Fitting a nanobody to a divergent AAA domain

A greasy helix face beside loops that carry charges poses a two-part chemical problem. A binder has to cover the nonpolar side chains closely while leaving partners for any polar groups it hides from water. Such a site lies on the target here, a divergent AAA domain-containing protein from Lachnospiraceae, and the binder is a nanobody (VHH). All structures and binding effects that follow come from computation, and none is measured.

Target sequence: MDQEKLRITLQIGETIAVEFKRCSNRIENDVYQSVCSFLNRFGGDIYLGVEDDGTVCGVPENAAGDMVKNFIKIISNPNMFTPTIYLSPEIIKYEEKTIIHIHIPISAEVHSFKKEVYDRVDDADVKVTATAQLAMMYIRK

Starting nanobody: EVQLVESGGGLVQAGESLRLSCAASGSISNVEVAGWYRQPPGKQREGVAAIAKDDTTVYAESVKGRFAISKANAKNTVYLQMNSLRPEDTAVYYCKVLDDFDNYWGQGTQVTVSS

Co-folded model of the target and the binder:
């Protein structure tokens, strides 16, 4: 990861393709909702250990490896994430802090997390509840 | 597991009609959406039409007014009526189904429209 490119990304802030998440020692459901919404839209990048304003707080260095392993376990579990996908999060050092970076590609499939479908609208994850919205999302793939 | 089988493709002249069928079999649970995609020669796959569980239909702008999607729930079958066919409709047409949030694809059926 280019340190200057990351610095610029942090200054610009969250977009349709960039999500910042403050994390402690585990990854919460809202991260998987963002993975889902990115897969269902144009893909993107998630940075764990970053506050909404772009401030790098970091994740605990001694927890980062286990956080990545657990993330992979969840997205590989068809009871949690459907269809499953292989993603390889990257542990990055930035200004003495540890960040987890997750790159999410475009998917040809409609994905769900815990049987809920999420779309990406501007910089927000939006639950898709109406069947008409689901059909529109479906055809867009 | 859901298996999808497309039929009804073929060679036709411009202005003619075709009706595609997609029969679903296997462990069908809860079909949220079913639809049709196509891949024209040398181009990326694109969505054509979709029908949701509540019968809401969605169409690509290029086929609106010419194509009609429908379903027969008792037969677990989805149809695409293609009228006023044009050479640019030439493609491999794929059925796709979202069943209990799992994505299933058919193998495709060739549609060729000659001028």
């Amino acid at each position: 990861m280019d340190q200057e490119k990351l610095r610029i990304t942090l200054q610009i802030g969250e977009t349709i393709a960039v999500e910042f998440k403050r994390c402690s020692n585990r990854i919460e459901n809202d991260v998987y909702q963002s993975v889902c919404s990115f897969l269902n839209r144009f893909g993107g990048d998630i940075y764990l250990g970053v506050e909404d304003d772009g401030t790098v707080c970091g994740v605990p260095e001694n927890a980062a490896g286990d956080m990545v392993k657990n993330f992979i376990k969840i997205i590989s579990n068809p009871n949690m994430f459907t269809p499953t996908i292989y993603l390889s999060p990257e542990i990055i050092k930035y200004e003495e802090k540890t960040i987890i970076h997750i790159h999410i590609p475009i998917s040809a499939e409609v994905h769900s997390f815990k049987k809920e479908v999420y779309d990406r609208v501007d910089d927000a994850d939006v639950k898709v509840t109406a069947t008409a919205q689901l059909a529109m999302m479906y055809i867009r793939k | 597991e859901v298996q999808l089988v497309e039929s009804g493709g073929g060679l036709v002249q411009a202005g003619e009609s075709l009706r595609l069928s997609c029969a679903a079999s296997g462990s069908i649970s809860n079909v949220e959406v079913a639809g049709w995609y196509r891949q024209p020669p040398g181009k990326q796959r694109e969505g054509v039409a979709a029908i949701a569980k509540d019968d809401t239909t969605v169409y690509a702008e290029s086929v609106k007014g010419r194509f009609a999607i429908s379903k027969a729930n008792a037969k677990n079958t989805v149809y695409l009526q293609m009228n006023s066919l044009r050479p640019e409709d030439t493609a491999v047409y794929y059925c796709k189904v979202l069943d209990d949030f799992d994505n299933y694809w058919g193998q495709g059926t060739q549609v060729t429209v000659s001028s």

Numbering runs sequentially along each chain rather than following an antibody scheme. At the start, the nanobody covers the target's helical stretch from T131 to I139 with E32 and V33 of CDR1, framework Y37, A50, A52, D54, T56 and V58 of CDR2, and K96 to L98 of CDR3. Further along CDR3, D100, F101 and N103 reach target loops that include E109 and K115. Each mutant carries one or more swaps in the nanobody and is compared with the running best, initially this starting design.

Problem. Hypothetically, would D54N make this nanobody worse or better at binding the target?

Solution. Neither, according to the prediction. D54 in CDR2 forms a hydrogen bond with the target's T131, and asparagine keeps it. A hydroxyl can pair with an amide as well as a carboxylate, so the charge seems dispensable here. The starting design remains the running best.

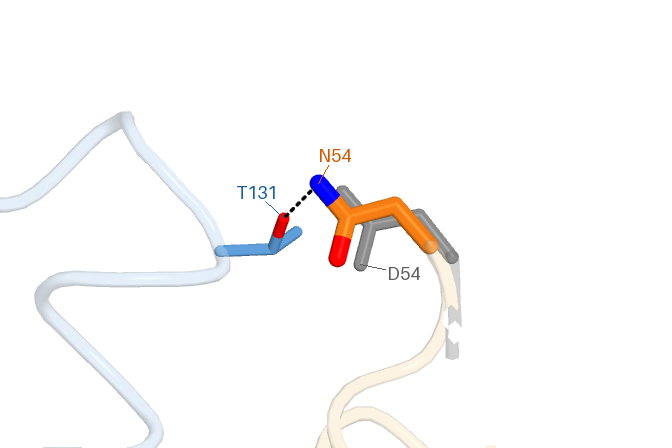
D54N beside target T131, with the old side chain in gray, the new one in orange and target residues in blue. Only one of the repeated predictions is pictured each time, with dashes for its possible hydrogen bonds; the text follows the consensus of the predictions, so the two can differ.

Problem. What is the predicted binding outcome of F101H/N103E?

Solution. A large reduction, and the mutant is dropped. In CDR3, F101 lies against the target's S112, K115 and V117, while N103 touches target E109 and hydrogen-bonds to the backbone of V110. The mutant cannot be placed reliably, so its contacts are unknown. Histidine is more polar than phenylalanine, and glutamate would bring a negative charge near E109. Either could be costly, but their effects cannot be separated.

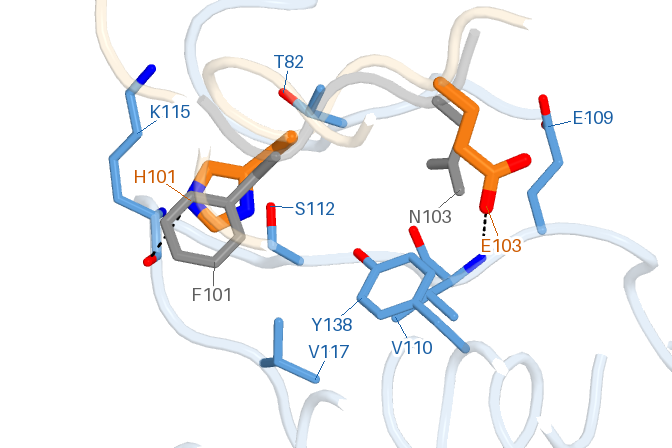
F101H/N103E with target residues including E109, V110, S112, K115 and V117.

Problem. Does V33N weaken or strengthen the modelled association with the target?

Solution. It weakens it greatly. V33 in CDR1 nestles against L134, A135 and Y138 on the target helix, and with asparagine no trustworthy binding arrangement emerges. An amide in these largely nonpolar surroundings would probably give up water without finding replacement hydrogen bonds. Valine stays.

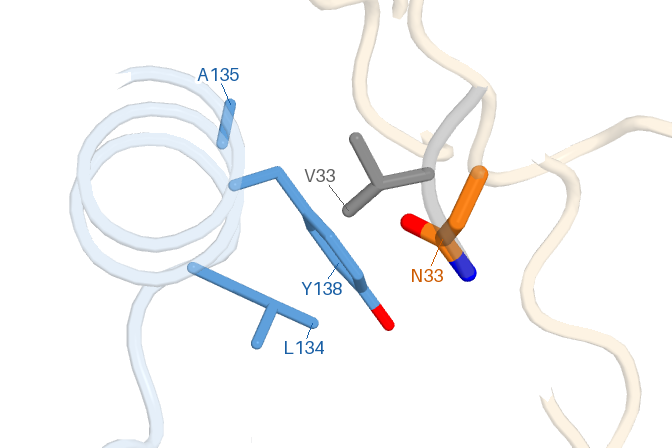
V33N with target L134, A135 and Y138.

Problem. Would A50T/L98I be expected to make the nanobody a worse binder or a better one?

Solution. A better one. A50 in CDR2 touches only the target's I139. Threonine reaches A135 and Y138 as well and hydrogen-bonds to the backbone of A135, combining a methyl for the greasy surface with a hydroxyl for the main chain. In CDR3, I98 keeps leucine's contact with target Y138 but lets go of L134. The nanobody's E32 also leaves L134, while its Y37 loses packing against Y138 and its K96 loses a backbone hydrogen bond to that residue.

The threonine's new contacts offer a plausible explanation, although neither swap is tested alone. Both are carried forward in the new running best.

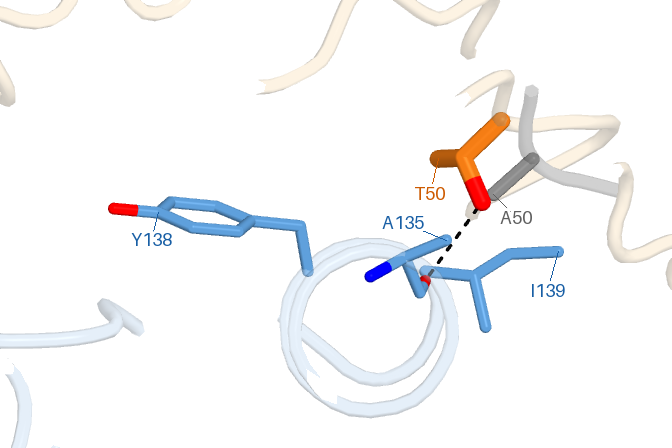
A50T with target A135, Y138 and I139.

Problem. What binding outcome is computed for Y59R/F101L?

Solution. No meaningful shift. Position 59 in CDR2 only grazes the target's I139, whether it holds tyrosine or arginine. L101 keeps the ring's contacts with target K115 and V117 but gives up S112 and L134. Elsewhere, the nanobody's D54 loses its hydrogen bond to T131 and its D100 loses a salt bridge to K115, while its E32 settles against T131 and L134 and its K53 against T131. These gains and losses may cancel. The running best is unchanged.

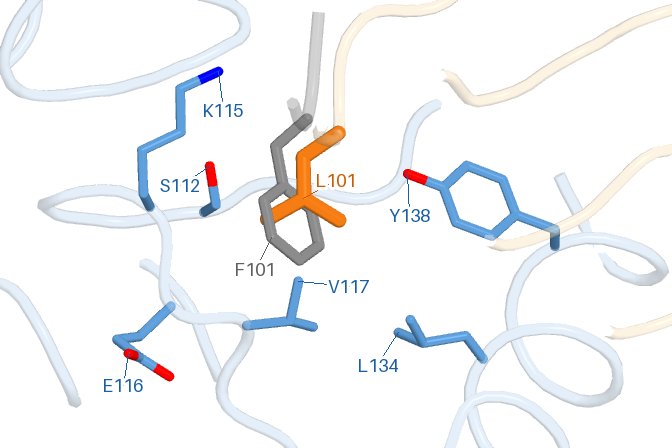
F101L with target residues including S112, K115, V117 and L134.

Problem. Is T50A/I98M predicted to weaken or strengthen the association?

Solution. To weaken it. Alanine at 50 still touches the target's A135 and I139 but loses Y138 and the hydrogen bond to the A135 backbone. M98 keeps target Y138 and extends to V110. The nanobody's E32 and Y37 gain packing, while its D54 loses the bond to T131 and its D100 no longer rests against K115. Removing the threonine hydroxyl could matter, but this pair cannot show which swap is responsible. T50 and I98 stay.

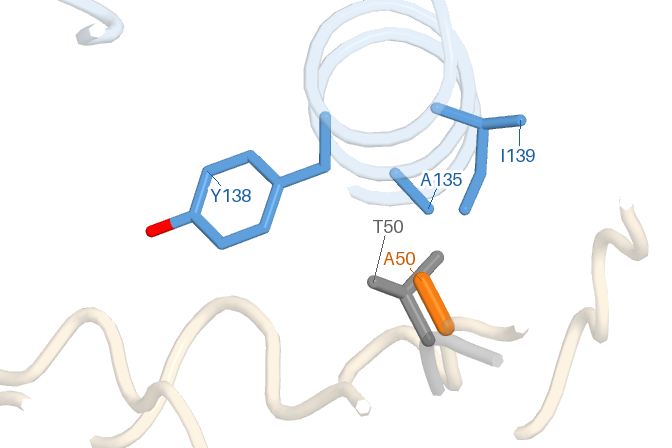
T50A with target A135, Y138 and I139.

Problem. Hypothetically, would F101W leave the nanobody worse or better at binding?

Solution. Neither, in the model. Tryptophan covers the same target residues as phenylalanine, namely S112, K115, V117 and L134, and adds a hydrogen bond to the backbone of K115. Meanwhile the nanobody's V33 slips off A135. The loop site apparently has room for a larger ring without rewarding it, and F101 is retained.

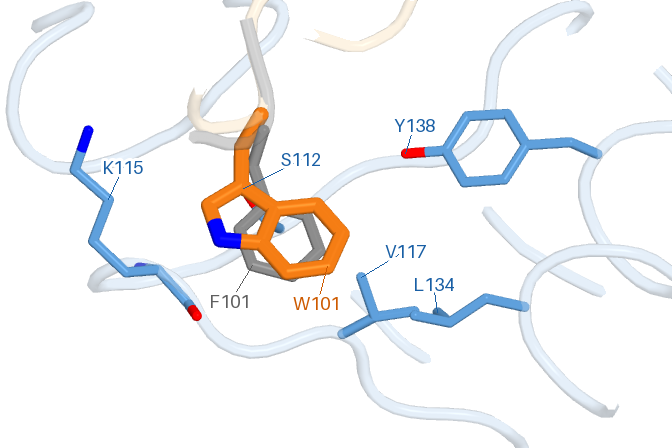
F101W with target S112, K115, V117, L134 and Y138.

Problem. What is the expected binding outcome of V58I?

Solution. No real change. V58 in CDR2 rests on the target's A135, M136 and I139, and isoleucine meets the same residues. Both side chains are branched and nonpolar, and valine seems large enough to cover this patch. The swap is not kept.

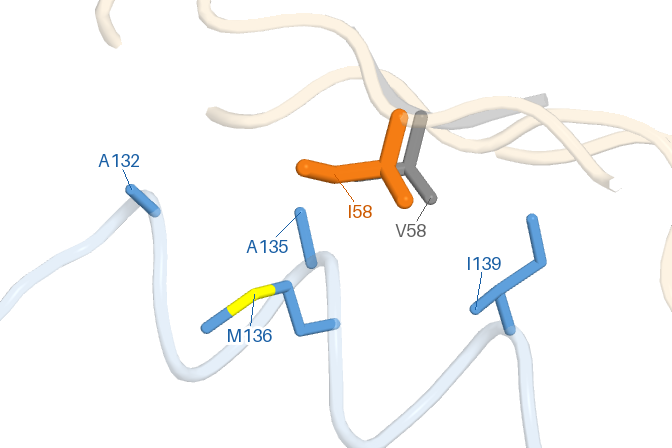
V58I with target A132, A135, M136 and I139.

Problem. Does V33Y/A52S weaken or strengthen the computed association?

Solution. It weakens it sharply. Y33 keeps valine's contacts with the target's L134, A135 and Y138 and adds a hydrogen bond to the backbone of T131. But S52 in CDR2 hardly reaches T131, where alanine sits snugly. The nanobody's T50 loses both its packing and its hydrogen bond with A135, and its D54 loses the bond to T131. New contacts from F101 to target T82 and from N103 to target E109 do not compensate. The bulky tyrosine may pry CDR2 away from the helix, though the serine could share the blame. Both swaps are discarded.

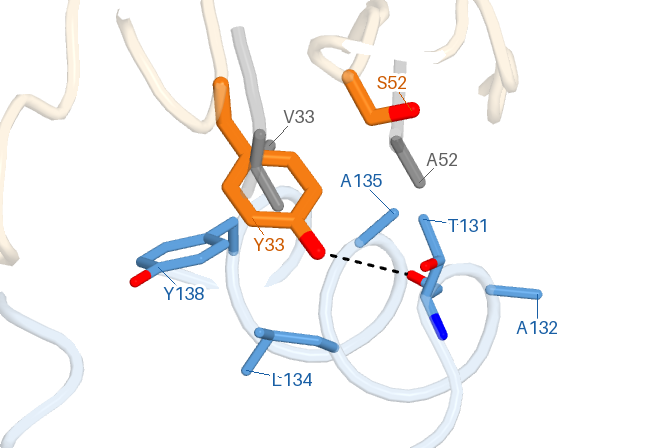
V33Y/A52S with target T131, A132, L134, A135 and Y138.

Problem. Would T50R/D100E be expected to worsen or improve binding?

Solution. To worsen it greatly, with no dependable model of the complex. In the running best, T50 fits against the target's A135, Y138 and I139, where a long, charged arginine would probably be hard to accommodate. D100 in CDR3 holds target K115 through packing, a salt bridge and a backbone hydrogen bond. Glutamate preserves the charge but could misplace it. Neither swap is isolated, and neither is kept.

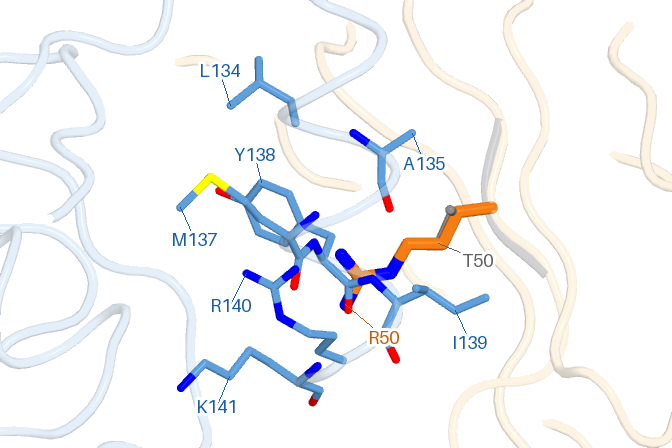
T50R, with the mutant laid onto the earlier design's pose, among target residues including A135, Y138 and I139.

Problem. What is the modelled binding outcome of A52F?

Solution. A large reduction. The methyl of A52 sits against the target's T131. With phenylalanine, the nanobody adopts a different pose, and the ring lies on target K69, I72 and K73 instead. The likely reading is that the original arrangement has no space for so large a side chain. A52 stays.

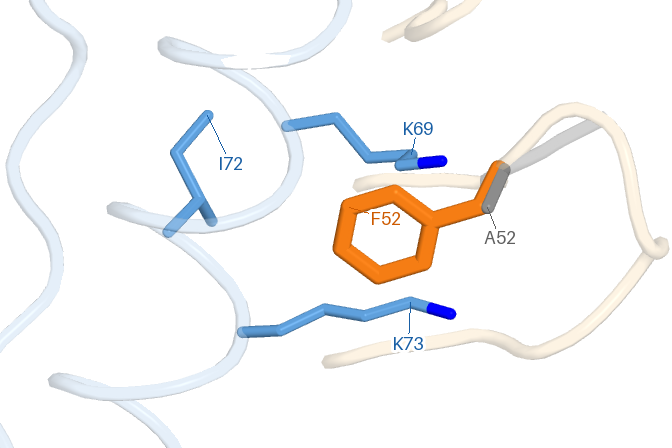
A52F with target K69, I72 and K73, the earlier binder laid onto the mutant's pose.

Problem. Does I98M on its own weaken or strengthen the predicted association?

Solution. It weakens it. I98 leans on the target's Y138. Methionine keeps that contact, reaches target V110 and gains a backbone hydrogen bond to Y138, so the contacts do not explain the decline. Perhaps the stiffer, branched isoleucine holds CDR3 in shape better. This result also means that the loss with T50A/I98M cannot simply be assigned to position 50. Isoleucine stays.

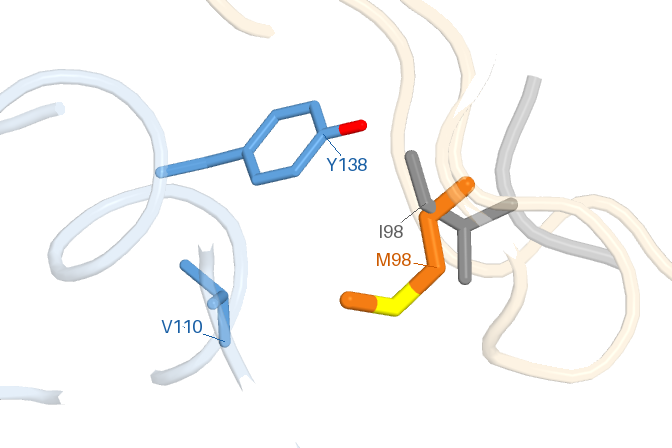
I98M with target V110 and Y138.

Problem. Hypothetically, would D102E make the nanobody worse or better at binding the target?

Solution. Better, by prediction. D102 in CDR3 only brushes T82 in a target loop, whereas glutamate rests against it. The charge is the same, so the gain probably comes from the reach of the extra methylene. E102 joins the running best.

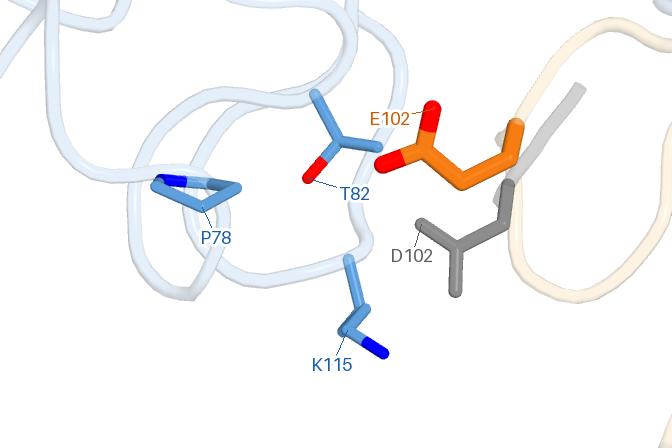
D102E with target P78, T82 and K115.

Problem. What binding outcome is predicted for Y59L/F101Y?

Solution. No meaningful shift. Leucine at 59 remains as marginal to the target's I139 as tyrosine. In the running best, F101 now touches target T82, S112, K115 and V117, and Y101 does the same, with no apparent use for its hydroxyl. Neither swap is carried forward.

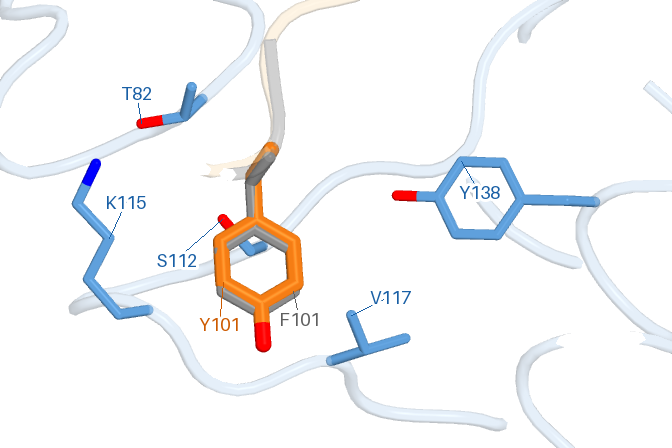
F101Y with target T82, S112, K115, V117 and Y138.

Problem. Does T56V weaken or strengthen the modelled association?

Solution. It strengthens it. T56 in CDR2 lies against the target's A132 without a hydrogen bond to the target. Valine has nearly the same shape and keeps the contact, so the contacts alone reveal no cause. Replacing a hydroxyl with a methyl plausibly suits the nonpolar alanine and lowers the cost of shedding water. V56 enters the running best.

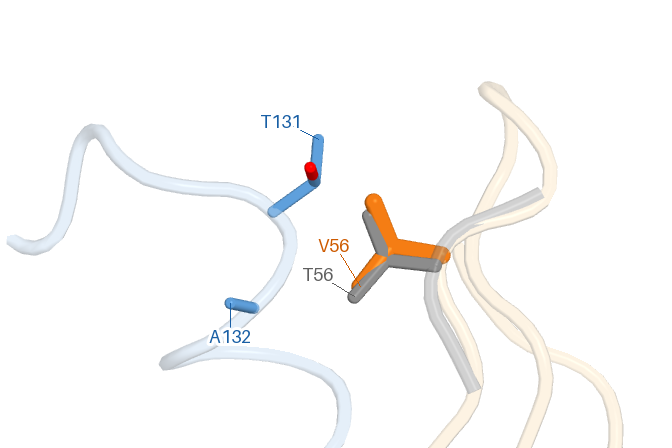
T56V with target T131 and A132.

The best design overall carries A50T/T56V/L98I/D102E. It is predicted to bind far better than the starting nanobody, and its interface is modelled with confidence.

Final nanobody: EVQLVESGGGLVQAGESLRLSCAASGSISNVEVAGWYRQPPGKQREGVATIAKDDVTVYAESVKGRFAISKANAKNTVYLQMNSLRPEDTAVYYCKVIDDFENYWGQGTQVTVSS

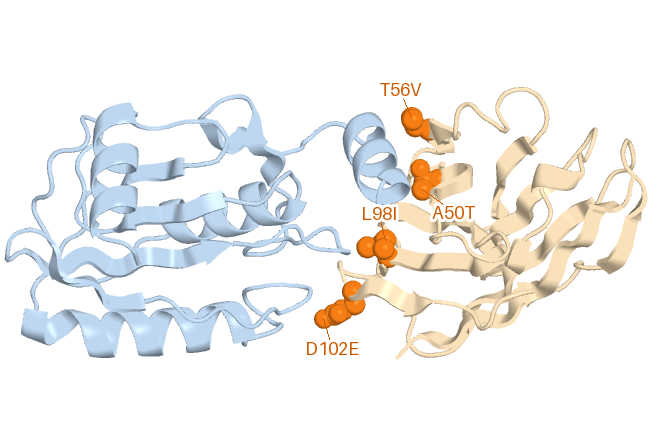
The whole final complex, with the target in pale blue, the nanobody in pale orange and side chains that differ from the start as orange spheres.

Along the target helix, the predictions favor compact, mostly nonpolar nanobody side chains: valine at 33 against L134 and Y138, alanine at 52 against T131, valine at 56 against A132, and valine or isoleucine at 58 over A135, M136 and I139. They also favor T50 together with I98 around Y138. Polar groups fit where they have partners, as the nanobody's T50 has in the backbone of A135, its Y37 in the backbone of Y138, and aspartate or asparagine at 54 in T131.

At the target loops, the favored design pairs D100 with K115 and uses the longer E102 to reach T82. Position 101 needs to cover K115 and V117, and phenylalanine, tryptophan, tyrosine and leucine all appear acceptable, while position 59 seems to contribute little. The predictions argue against asparagine at 33, a large ring at 52 and methionine at 98, and against V33Y/A52S, T50R/D100E and F101H/N103E as pairs. Extra bulk or an extra hydrogen bond is no guarantee of better predicted binding, particularly when it disturbs the close fit along the helix.